# Side-chain swaps in a minibinder against an Alr4036 family FMN-binding protein

The target was a pyridoxamine 5'-phosphate oxidase Alr4036 family FMN-binding domain-containing protein from Pseudomonadota, or possibly one domain of it: MLTDAVTNRSSPFRIPVFSCGSEDNIESRIVVLRKSDEQNNLVQFHSDIRSDKIKILEKNPNSSMLFYDKDEKIQVRLKVEAIINHNNDITKQSWEKTQHISRKCYLVDNGPGTESDIPTSGLKPELDNFDYTKEQSEEGYKNFTVIQCKIKSMEWLYLAAKGHRRARFDIDNSKDTWLVP

The starting design was a 93-residue minibinder: SHHHLDEDQIEQFKELFEKYGVYNEKLFEEFVALVNLYLSMSSHDERVDYMLVVVDFVENFFEKNPLDLSEEEKEEFLDEVLEVLFKVFFPGQ

Computed backbone of the complex, before any changes:
Amino acid sequence: MLTDAVTNRSSPFRIPVFSCGSEDNIESRIVVLRKSDEQNNLVQFHSDIRSDKIKILEKNPNSSMLFYDKDEKIQVRLKVEAIINHNNDITKQSWEKTQHISRKCYLVDNGPGTESDIPTSGLKPELDNFDYTKEQSEEGYKNFTVIQCKIKSMEWLYLAAKGHRRARFDIDNSKDTWLVP
Amino acid sequence: SHHHLDEDQIEQFKELFEKYGVYNEKLFEEFVALVNLYLSMSSHDERVDYMLVVVDFVENFFEKNPLDLSEEEKEEFLDEVLEVLFKVFFPGQ
Repeated sequence: MLTDAVTNRSSPFRIPVFSCGSEDNIESRIVVLRKSDEQNNLVQFHSDIRSDKIKILEKNPNSSMLFYDKDEKIQVRLKVEAIINHNNDITKQSWEKTQHISRKCYLVDNGPGTESDIPTSGLKPELDNFDYTKEQSEEGYKNFTVIQCKIKSMEWLYLAAKGHRRARFDIDNSKDTWLVP
Repeated sequence: SHHHLDEDQIEQFKELFEKYGVYNEKLFEEFVALVNLYLSMSSHDERVDYMLVVVDFVENFFEKNPLDLSEEEKEEFLDEVLEVLFKVFFPGQ
């Protein structure tokens, strides 16, 4: 289901809730699931180095993710350790696979108080191809982050009208436990 | 600079959705609600992340709707939506 959500934009598991914080200040937001690596017990999403969650995660990497599919009546809850990647091999590999439209979201030129110096007319095709690609990589990429979430435990819940079913998989201790709902 | 879309901004997006034949009242209300949710948040520093979720929502739109759009027209629509989103999330540019 998680691997399917990476490629299937219609999957409700593609847009989980990610929660992070410390003590009395916990914040939640929707993120887009970008990678699911079952063999290494990892899930990944993308973020911007300037975001508040980055500051939170630098202090406390322990976080949770909530996935819900109302049609299948399945909830999945992950306890994770979030690892921030920025300007490294992981971000380079992910950036190469990132769609053009998504890369545009990271452009610094559109930041507060910055005006575009891009000419409104007369862009040459050959100049556009060369300078555009280099400029896009340098401007947007410097803000790009990959959050690797190491799964510590996974809780699977099937929500039936009668009789919920629940299971927990404790990855760190290699222990599987069926829980009573 | 604002906490929600004004009427002119909503109309601009609606006209854009209609221009490409992608307007659906329920999906458009969800789009507006999603943008307004993220505009209401006090943290300007997370606005790129918010735009990523909104873009993914709009891309998902093409998988659920049998549209008479070429891949080029879909790309043009997304680029125009993103341009308006940039102005909404970063109005001081």

The site combined a largely nonpolar helical patch (target Ile101, Cys105 and Tyr106) with a strand carrying Ile30 and Val32, bordered by the positive Arg14, Arg29, Lys53 and Lys104. The binder met it with helices 3 and 4 and the loop before helix 3. Nothing was measured in a lab: all structures and binding outcomes were computed.

## The helical patch and the loop beside it

Trial 1 gave the binder M51F, and its predicted engagement with the target was greatly enhanced. Met51, on helix 3, had touched only target Cys105, whereas Phe51 reached Ile101 as well. The broad, rigid ring probably covered this nonpolar surface better than a flexible methionine. The binder also shifted, bringing its Phe57 onto target Ile15 and its Phe86 onto Ile101, which binder Leu78 left. Binder Glu83 took over from Asp79 in the salt bridge to target Lys104. M51F was carried forward.

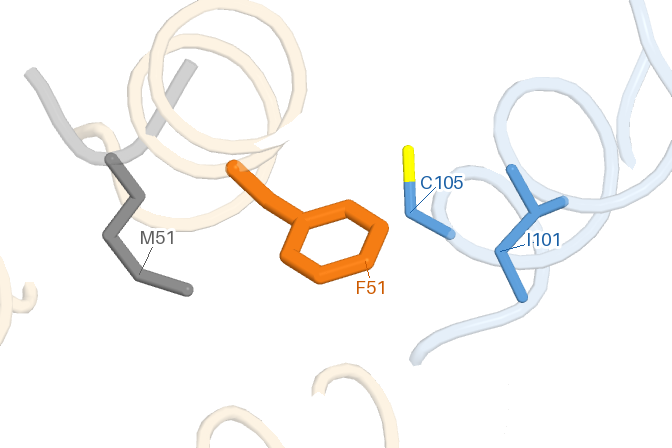
M51F beside target Ile101 and Cys105, with the old side chain in gray, the new one in orange and target residues in blue. Each close-up shows one of several predicted models, with close polar atoms joined by dashes; only those that persist from model to model count as bonds in the text.

Following F86E in trial 2, predicted binding was sharply reduced. Phe86, on helix 4, had rested against target Ile101, Lys104 and Cys105, and with glutamate there the binder could not be placed reliably. The cost of putting a charge against nonpolar residues presumably outweighed any attraction to Lys104. Phe86 stayed.

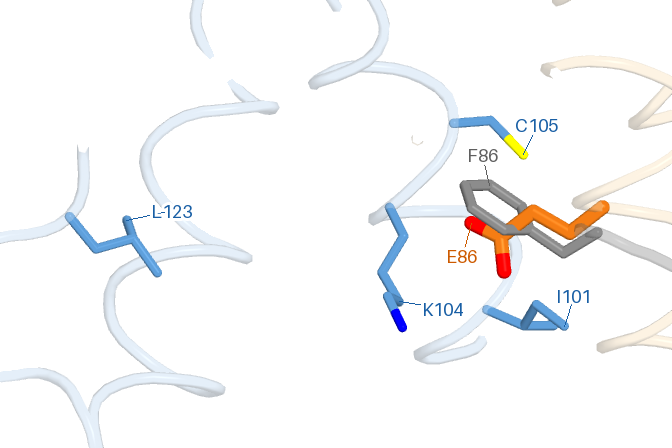
F86E with target Ile101, Lys104, Cys105 and Leu123.

Trial 3 introduced H44E, and the result was no real shift in computed binding. His44, in the binder's loop, had no consistent partner, and Glu44 only grazed target Asn110 and Pro112. Binder Asp45 gained a hydrogen bond to the backbone of target Asp52, without evident benefit. This edge position seemed to contribute little, and the swap was not kept.

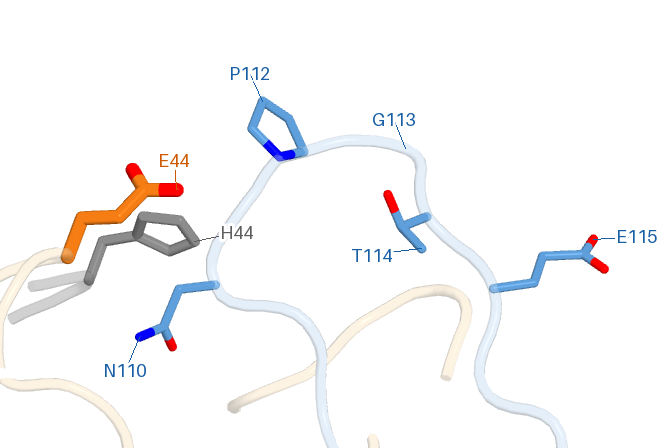
H44E near the target stretch from Asn110 to Glu115.

For F86V in trial 4, the binding outlook was likely negative. Binder Val86 still touched target Ile101 but no longer reached Lys104 or Cys105. As the binder moved, its Tyr50 met target Arg29, while its Phe51 lost Ile101 and its Asp49 lost Ser47. Valine did less harm than glutamate, suggesting that position 86 needed both nonpolar character and reach. The swap was dropped.

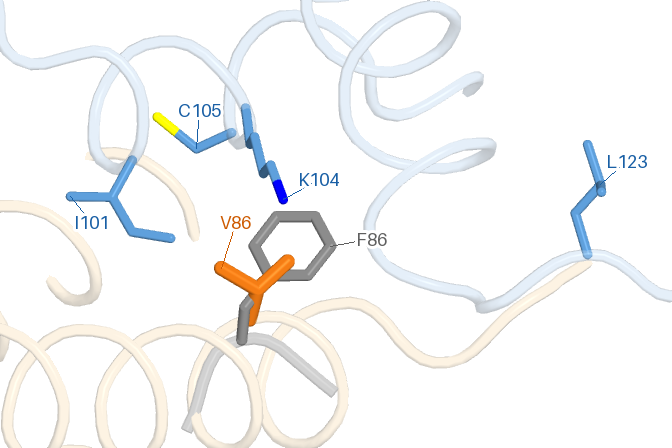
F86V with target Ile101, Lys104, Cys105 and Leu123.

V48A, in trial 5, was expected to weaken the complex. Val48, early in helix 3, had fitted against target Asp48, Cys105 and Tyr106, and alanine retained only Cys105. The binder resettled, gaining contacts to target Ile30 and Arg9 while its Asp49 left Ser47 and its Phe57 left Ile15. Removing valine's branches probably left this spot underfilled, and Val48 was retained.

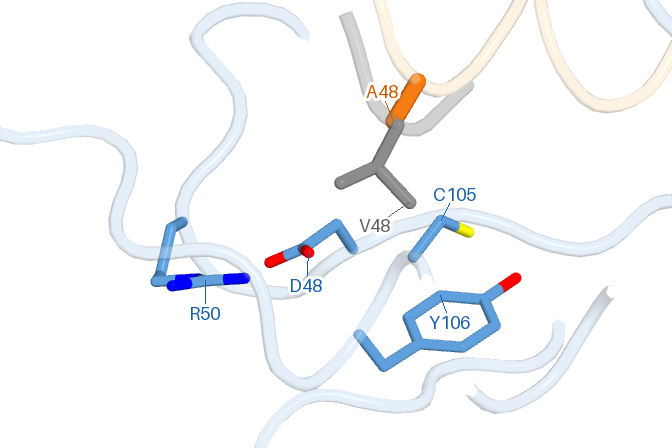
V48A among target Asp48, Arg50, Cys105 and Tyr106.

## Along helices 3 and 4

The N60E and K87E variant of trial 6 was predicted to bind less tightly than the best design so far. Binder Asn60 had leaned on target Arg9 and hydrogen-bonded to Ser10, including its backbone. Glu60 touched both residues without those bonds, perhaps because a carboxylate cannot donate hydrogen bonds as an amide can. Position 87, on helix 4, had no lasting contact before or after. Binder Val48 and Asp49 also lost target Asp48 and Ser47, respectively. Neither swap could be blamed separately, and both were discarded.

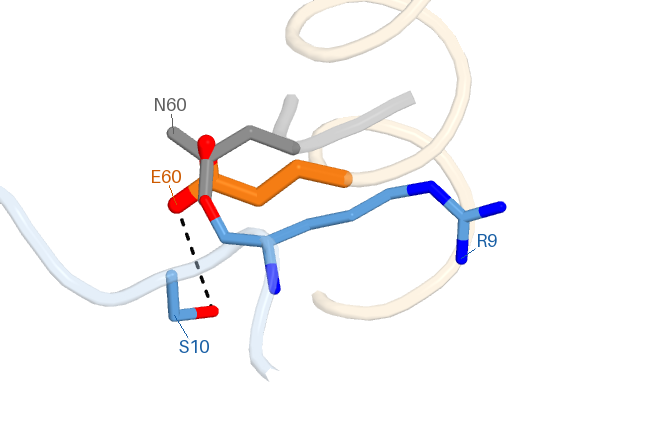
N60E next to target Arg9 and Ser10.

When the binder took on F51E in trial 7, its modelled engagement was severely impaired. The ring that had covered target Ile101 and Cys105 was gone, and no dependable bound arrangement emerged. Stripping water from a carboxylate is costly, and this nonpolar patch likely offered little in return. Phe51 stayed.

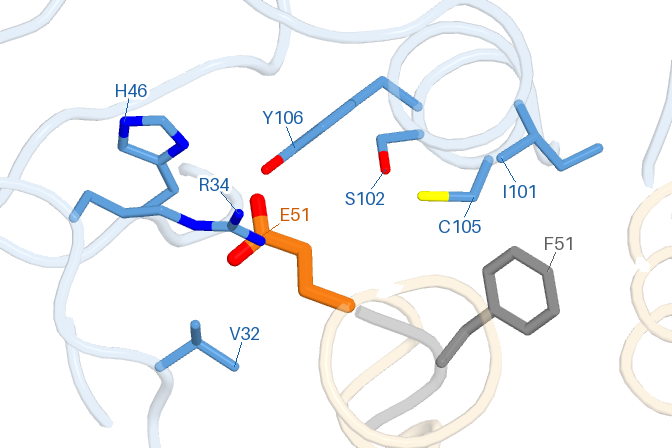
F51E laid onto the earlier design's pose, with target residues including Arg34, His46, Ile101 and Cys105.

After V53L and E83K in trial 8, computed binding was reduced. Binder Val53 had sat on the target strand across Ile30, Val31 and Val32, and the longer leucine missed Val31. On helix 4, Lys83 touched target Phe130 but gave up the salt bridge to Lys104. New contacts from binder Asp45 to target Ser51 and Asp52 did not compensate. A poorer fit, the charge reversal or both could have been responsible, and the pair was rejected.

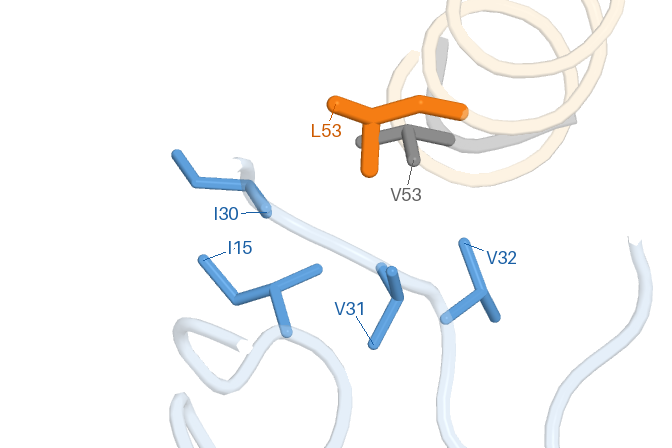
V53L with target Ile15, Ile30, Val31 and Val32.

Trial 9 introduced K87G, and the result was an improvement in predicted binding. Neither lysine nor glycine at this helix 4 position held a stable contact with the target, so direct contacts did not explain the gain. Elsewhere, binder Glu46 settled against target Ser51 and hydrogen-bonded to the backbone of Lys53. K87G joined M51F in the best design so far.

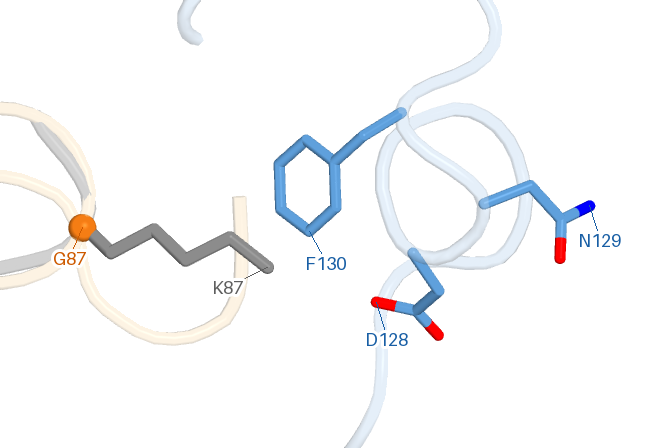
K87G with target Asp128, Asn129 and Phe130.

For F51D in trial 10, the computed binding outlook was strongly negative. Without Phe51 against target Ile101 and Cys105, the binder again found no convincing position. Aspartate is shorter than glutamate yet fared similarly, which pointed to the charge and the missing ring as the likely problems. The swap was dropped.

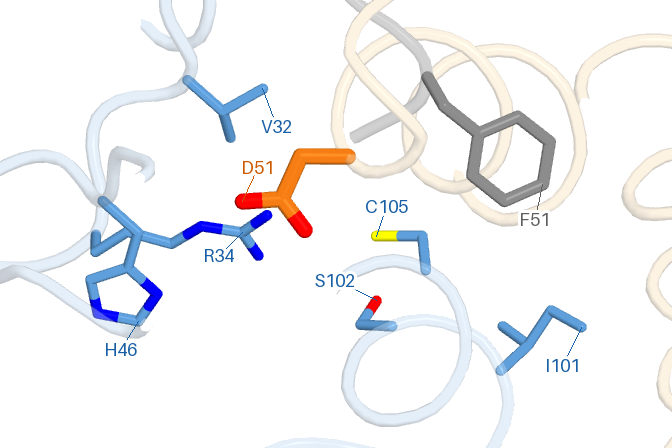
F51D laid onto the earlier design's pose, with target residues including Val32, Ile101, Ser102 and Cys105.

F57R with F86V, in trial 11, was expected to weaken the complex greatly. Binder Phe57 had lain on target Ile15, and Phe86 by then spanned Ile101, Lys104, Cys105 and Val108. The new complex was too uncertain for its contacts to be read. F86V alone had done less damage, so arginine may have added to it, possibly through repulsion from this arginine-rich site, although the earlier test lacked K87G. Neither swap was kept.

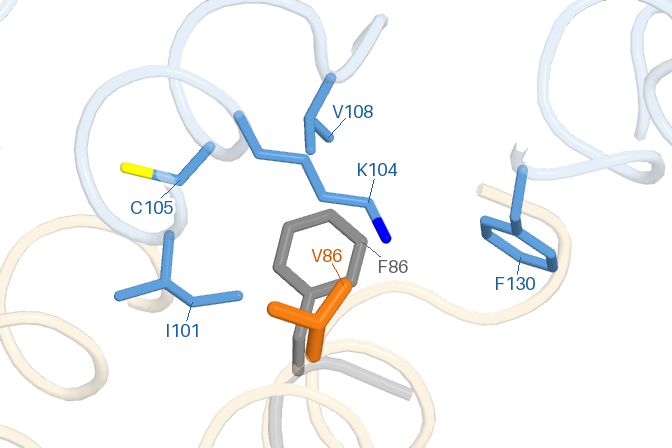
F86V laid onto the earlier design's pose, with target Ile101, Lys104, Cys105, Val108 and Phe130.

## The charged rim and the target strand

Taken together, R47M and E83K in trial 12 gave a variant predicted to bind less tightly than the best design so far. Arg47, on helix 3, had only brushed target Asn110 and Pro112, while methionine made firmer contact with Pro112. Binder Glu83 had touched target Ile101 and paired with Lys104, and lysine did neither. Binder Phe51 also lost Ile101, and Phe90 lost Cys105. Both trials containing E83K went badly, which suggested that the salt bridge mattered, though neither isolated it. The pair was set aside.

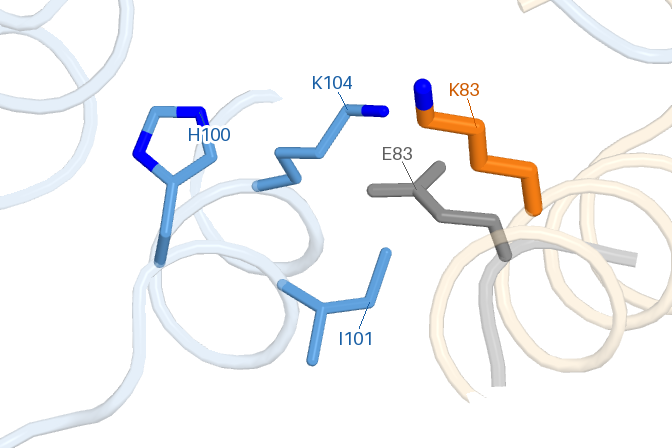
E83K with target His100, Ile101 and Lys104.

When the binder took on E46D and F57Q in trial 13, its predicted engagement was enhanced. Glu46, in the binder's loop, had formed salt bridges with target Arg29 and Lys53, touched Ser51 and bonded to the Lys53 backbone. The shorter Asp46 merely skimmed Arg29. On helix 3, Gln57 preserved the contact with target Ile15, so a ring was apparently unnecessary there.

Nearby, binder His44 met target Asn110, binder Asp45 bonded to the Asp52 backbone, and binder Tyr50 lay against Arg29. Meanwhile binder Val48 lost target Asp48, and binder Asp49 lost Ser47. The rearranged loop contacts may have helped, but this mixed exchange neither clearly explained the gain nor singled out one swap. Both were carried forward.

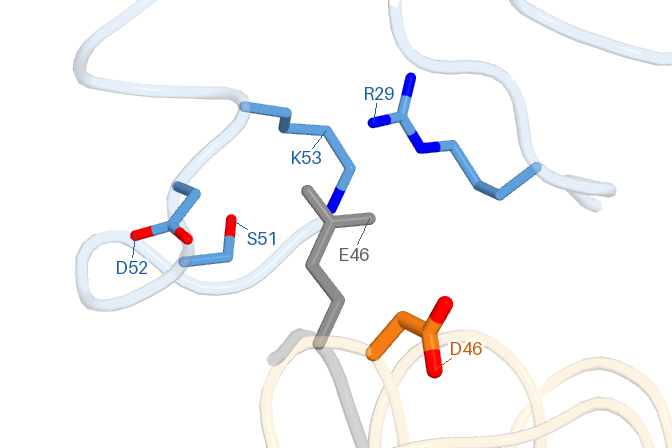
E46D with target Arg29, Ser51, Asp52 and Lys53.

Following Y38M and D56W in trial 14, modelled binding was reduced. Tyr38, on helix 2, had made only glancing contact with target Ile15 and Ile30, and methionine found no regular partner. Asp56, on helix 3, had formed salt bridges with target Arg9 and Arg14. Tryptophan lay across Arg14, Ile15 and Val32 but could not supply that charge pairing, the likeliest cause of the decline. The binder also shifted, losing its His44 and Asp45 contacts while recovering those to target Ser47 and Asp48. Both swaps were dropped.

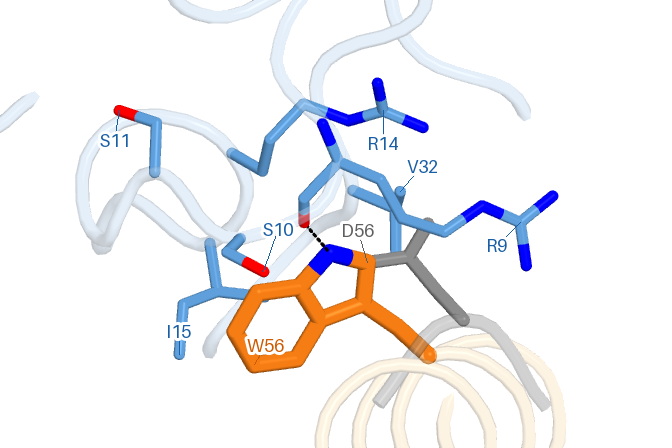
D56W with target residues including Arg9, Arg14, Ile15 and Val32.

Trial 15 introduced V53H and N60H, and the result was a steep decline in predicted binding. Binder Val53 had covered target Ile30, Val31 and Val32, while Asn60 had touched Arg9 and bonded to the Ser10 backbone. With both histidines, no trustworthy complex was obtained. A bulky polar ring plausibly suited the nonpolar strand poorly, but the change at position 60 could also have contributed. Neither was kept.

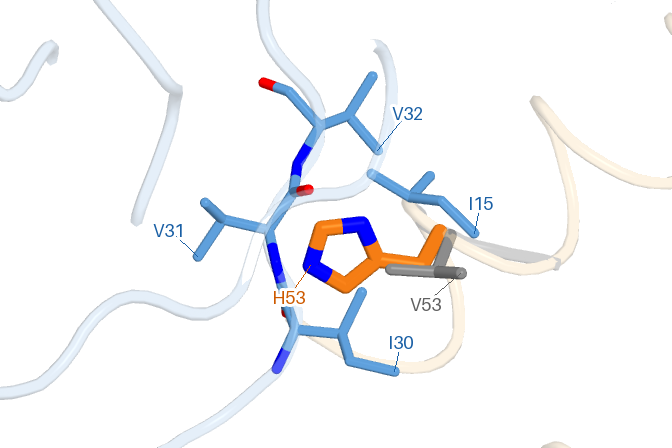
V53H laid onto the earlier design's pose, with target Ile15, Ile30, Val31 and Val32.

## The whole interface

The overall best design came from trial 13. It carried E46D, M51F, F57Q and K87G, and its predicted binding was far better than that of the start, with a confidently modelled interface.

Its sequence was: SHHHLDEDQIEQFKELFEKYGVYNEKLFEEFVALVNLYLSMSSHDDRVDYFLVVVDQVENFFEKNPLDLSEEEKEEFLDEVLEVLFGVFFPGQ

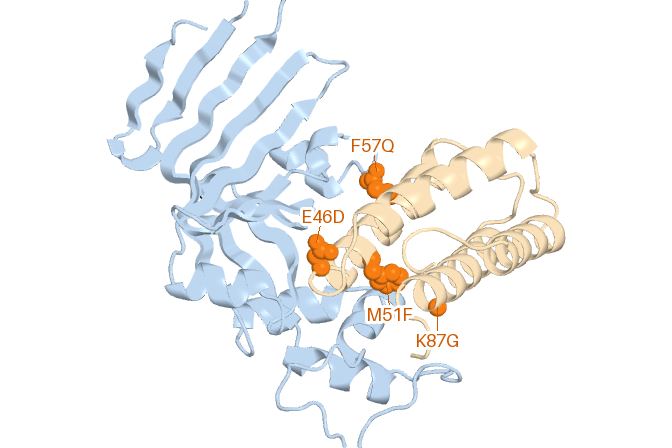
The whole final complex, with the target in pale blue, the binder in pale orange and the side chains that differ from the start as orange spheres.

Above all, the predictions favored generous nonpolar cover of the target patch around Ile101 and Cys105: phenylalanine at binder positions 51 and 86, with valine at 48 reaching Tyr106. Acidic residues at 51 or 86 were the most damaging single swaps, and shrinking 48 or 86 also hurt.

On the weaker evidence of paired swaps, they favored a compact valine at binder position 53 against the target strand, aspartate at 56 facing Arg9 and Arg14, asparagine at 60 for Ser10, and glutamate at 83 facing Lys104. Variants with larger residues at 53 or 56, a replaced amide at 60 or a positive charge at 57 or 83 all fared worse. Glycine at 87 and the Asp46 and Gln57 pair were preferred for less clear reasons. The hydrogen bond to target Ser47 appeared dispensable, since the best design lacked it. Overall, the predictions favored a well-filled nonpolar center, kept free of charge, with acidic partners for the target's positive rim.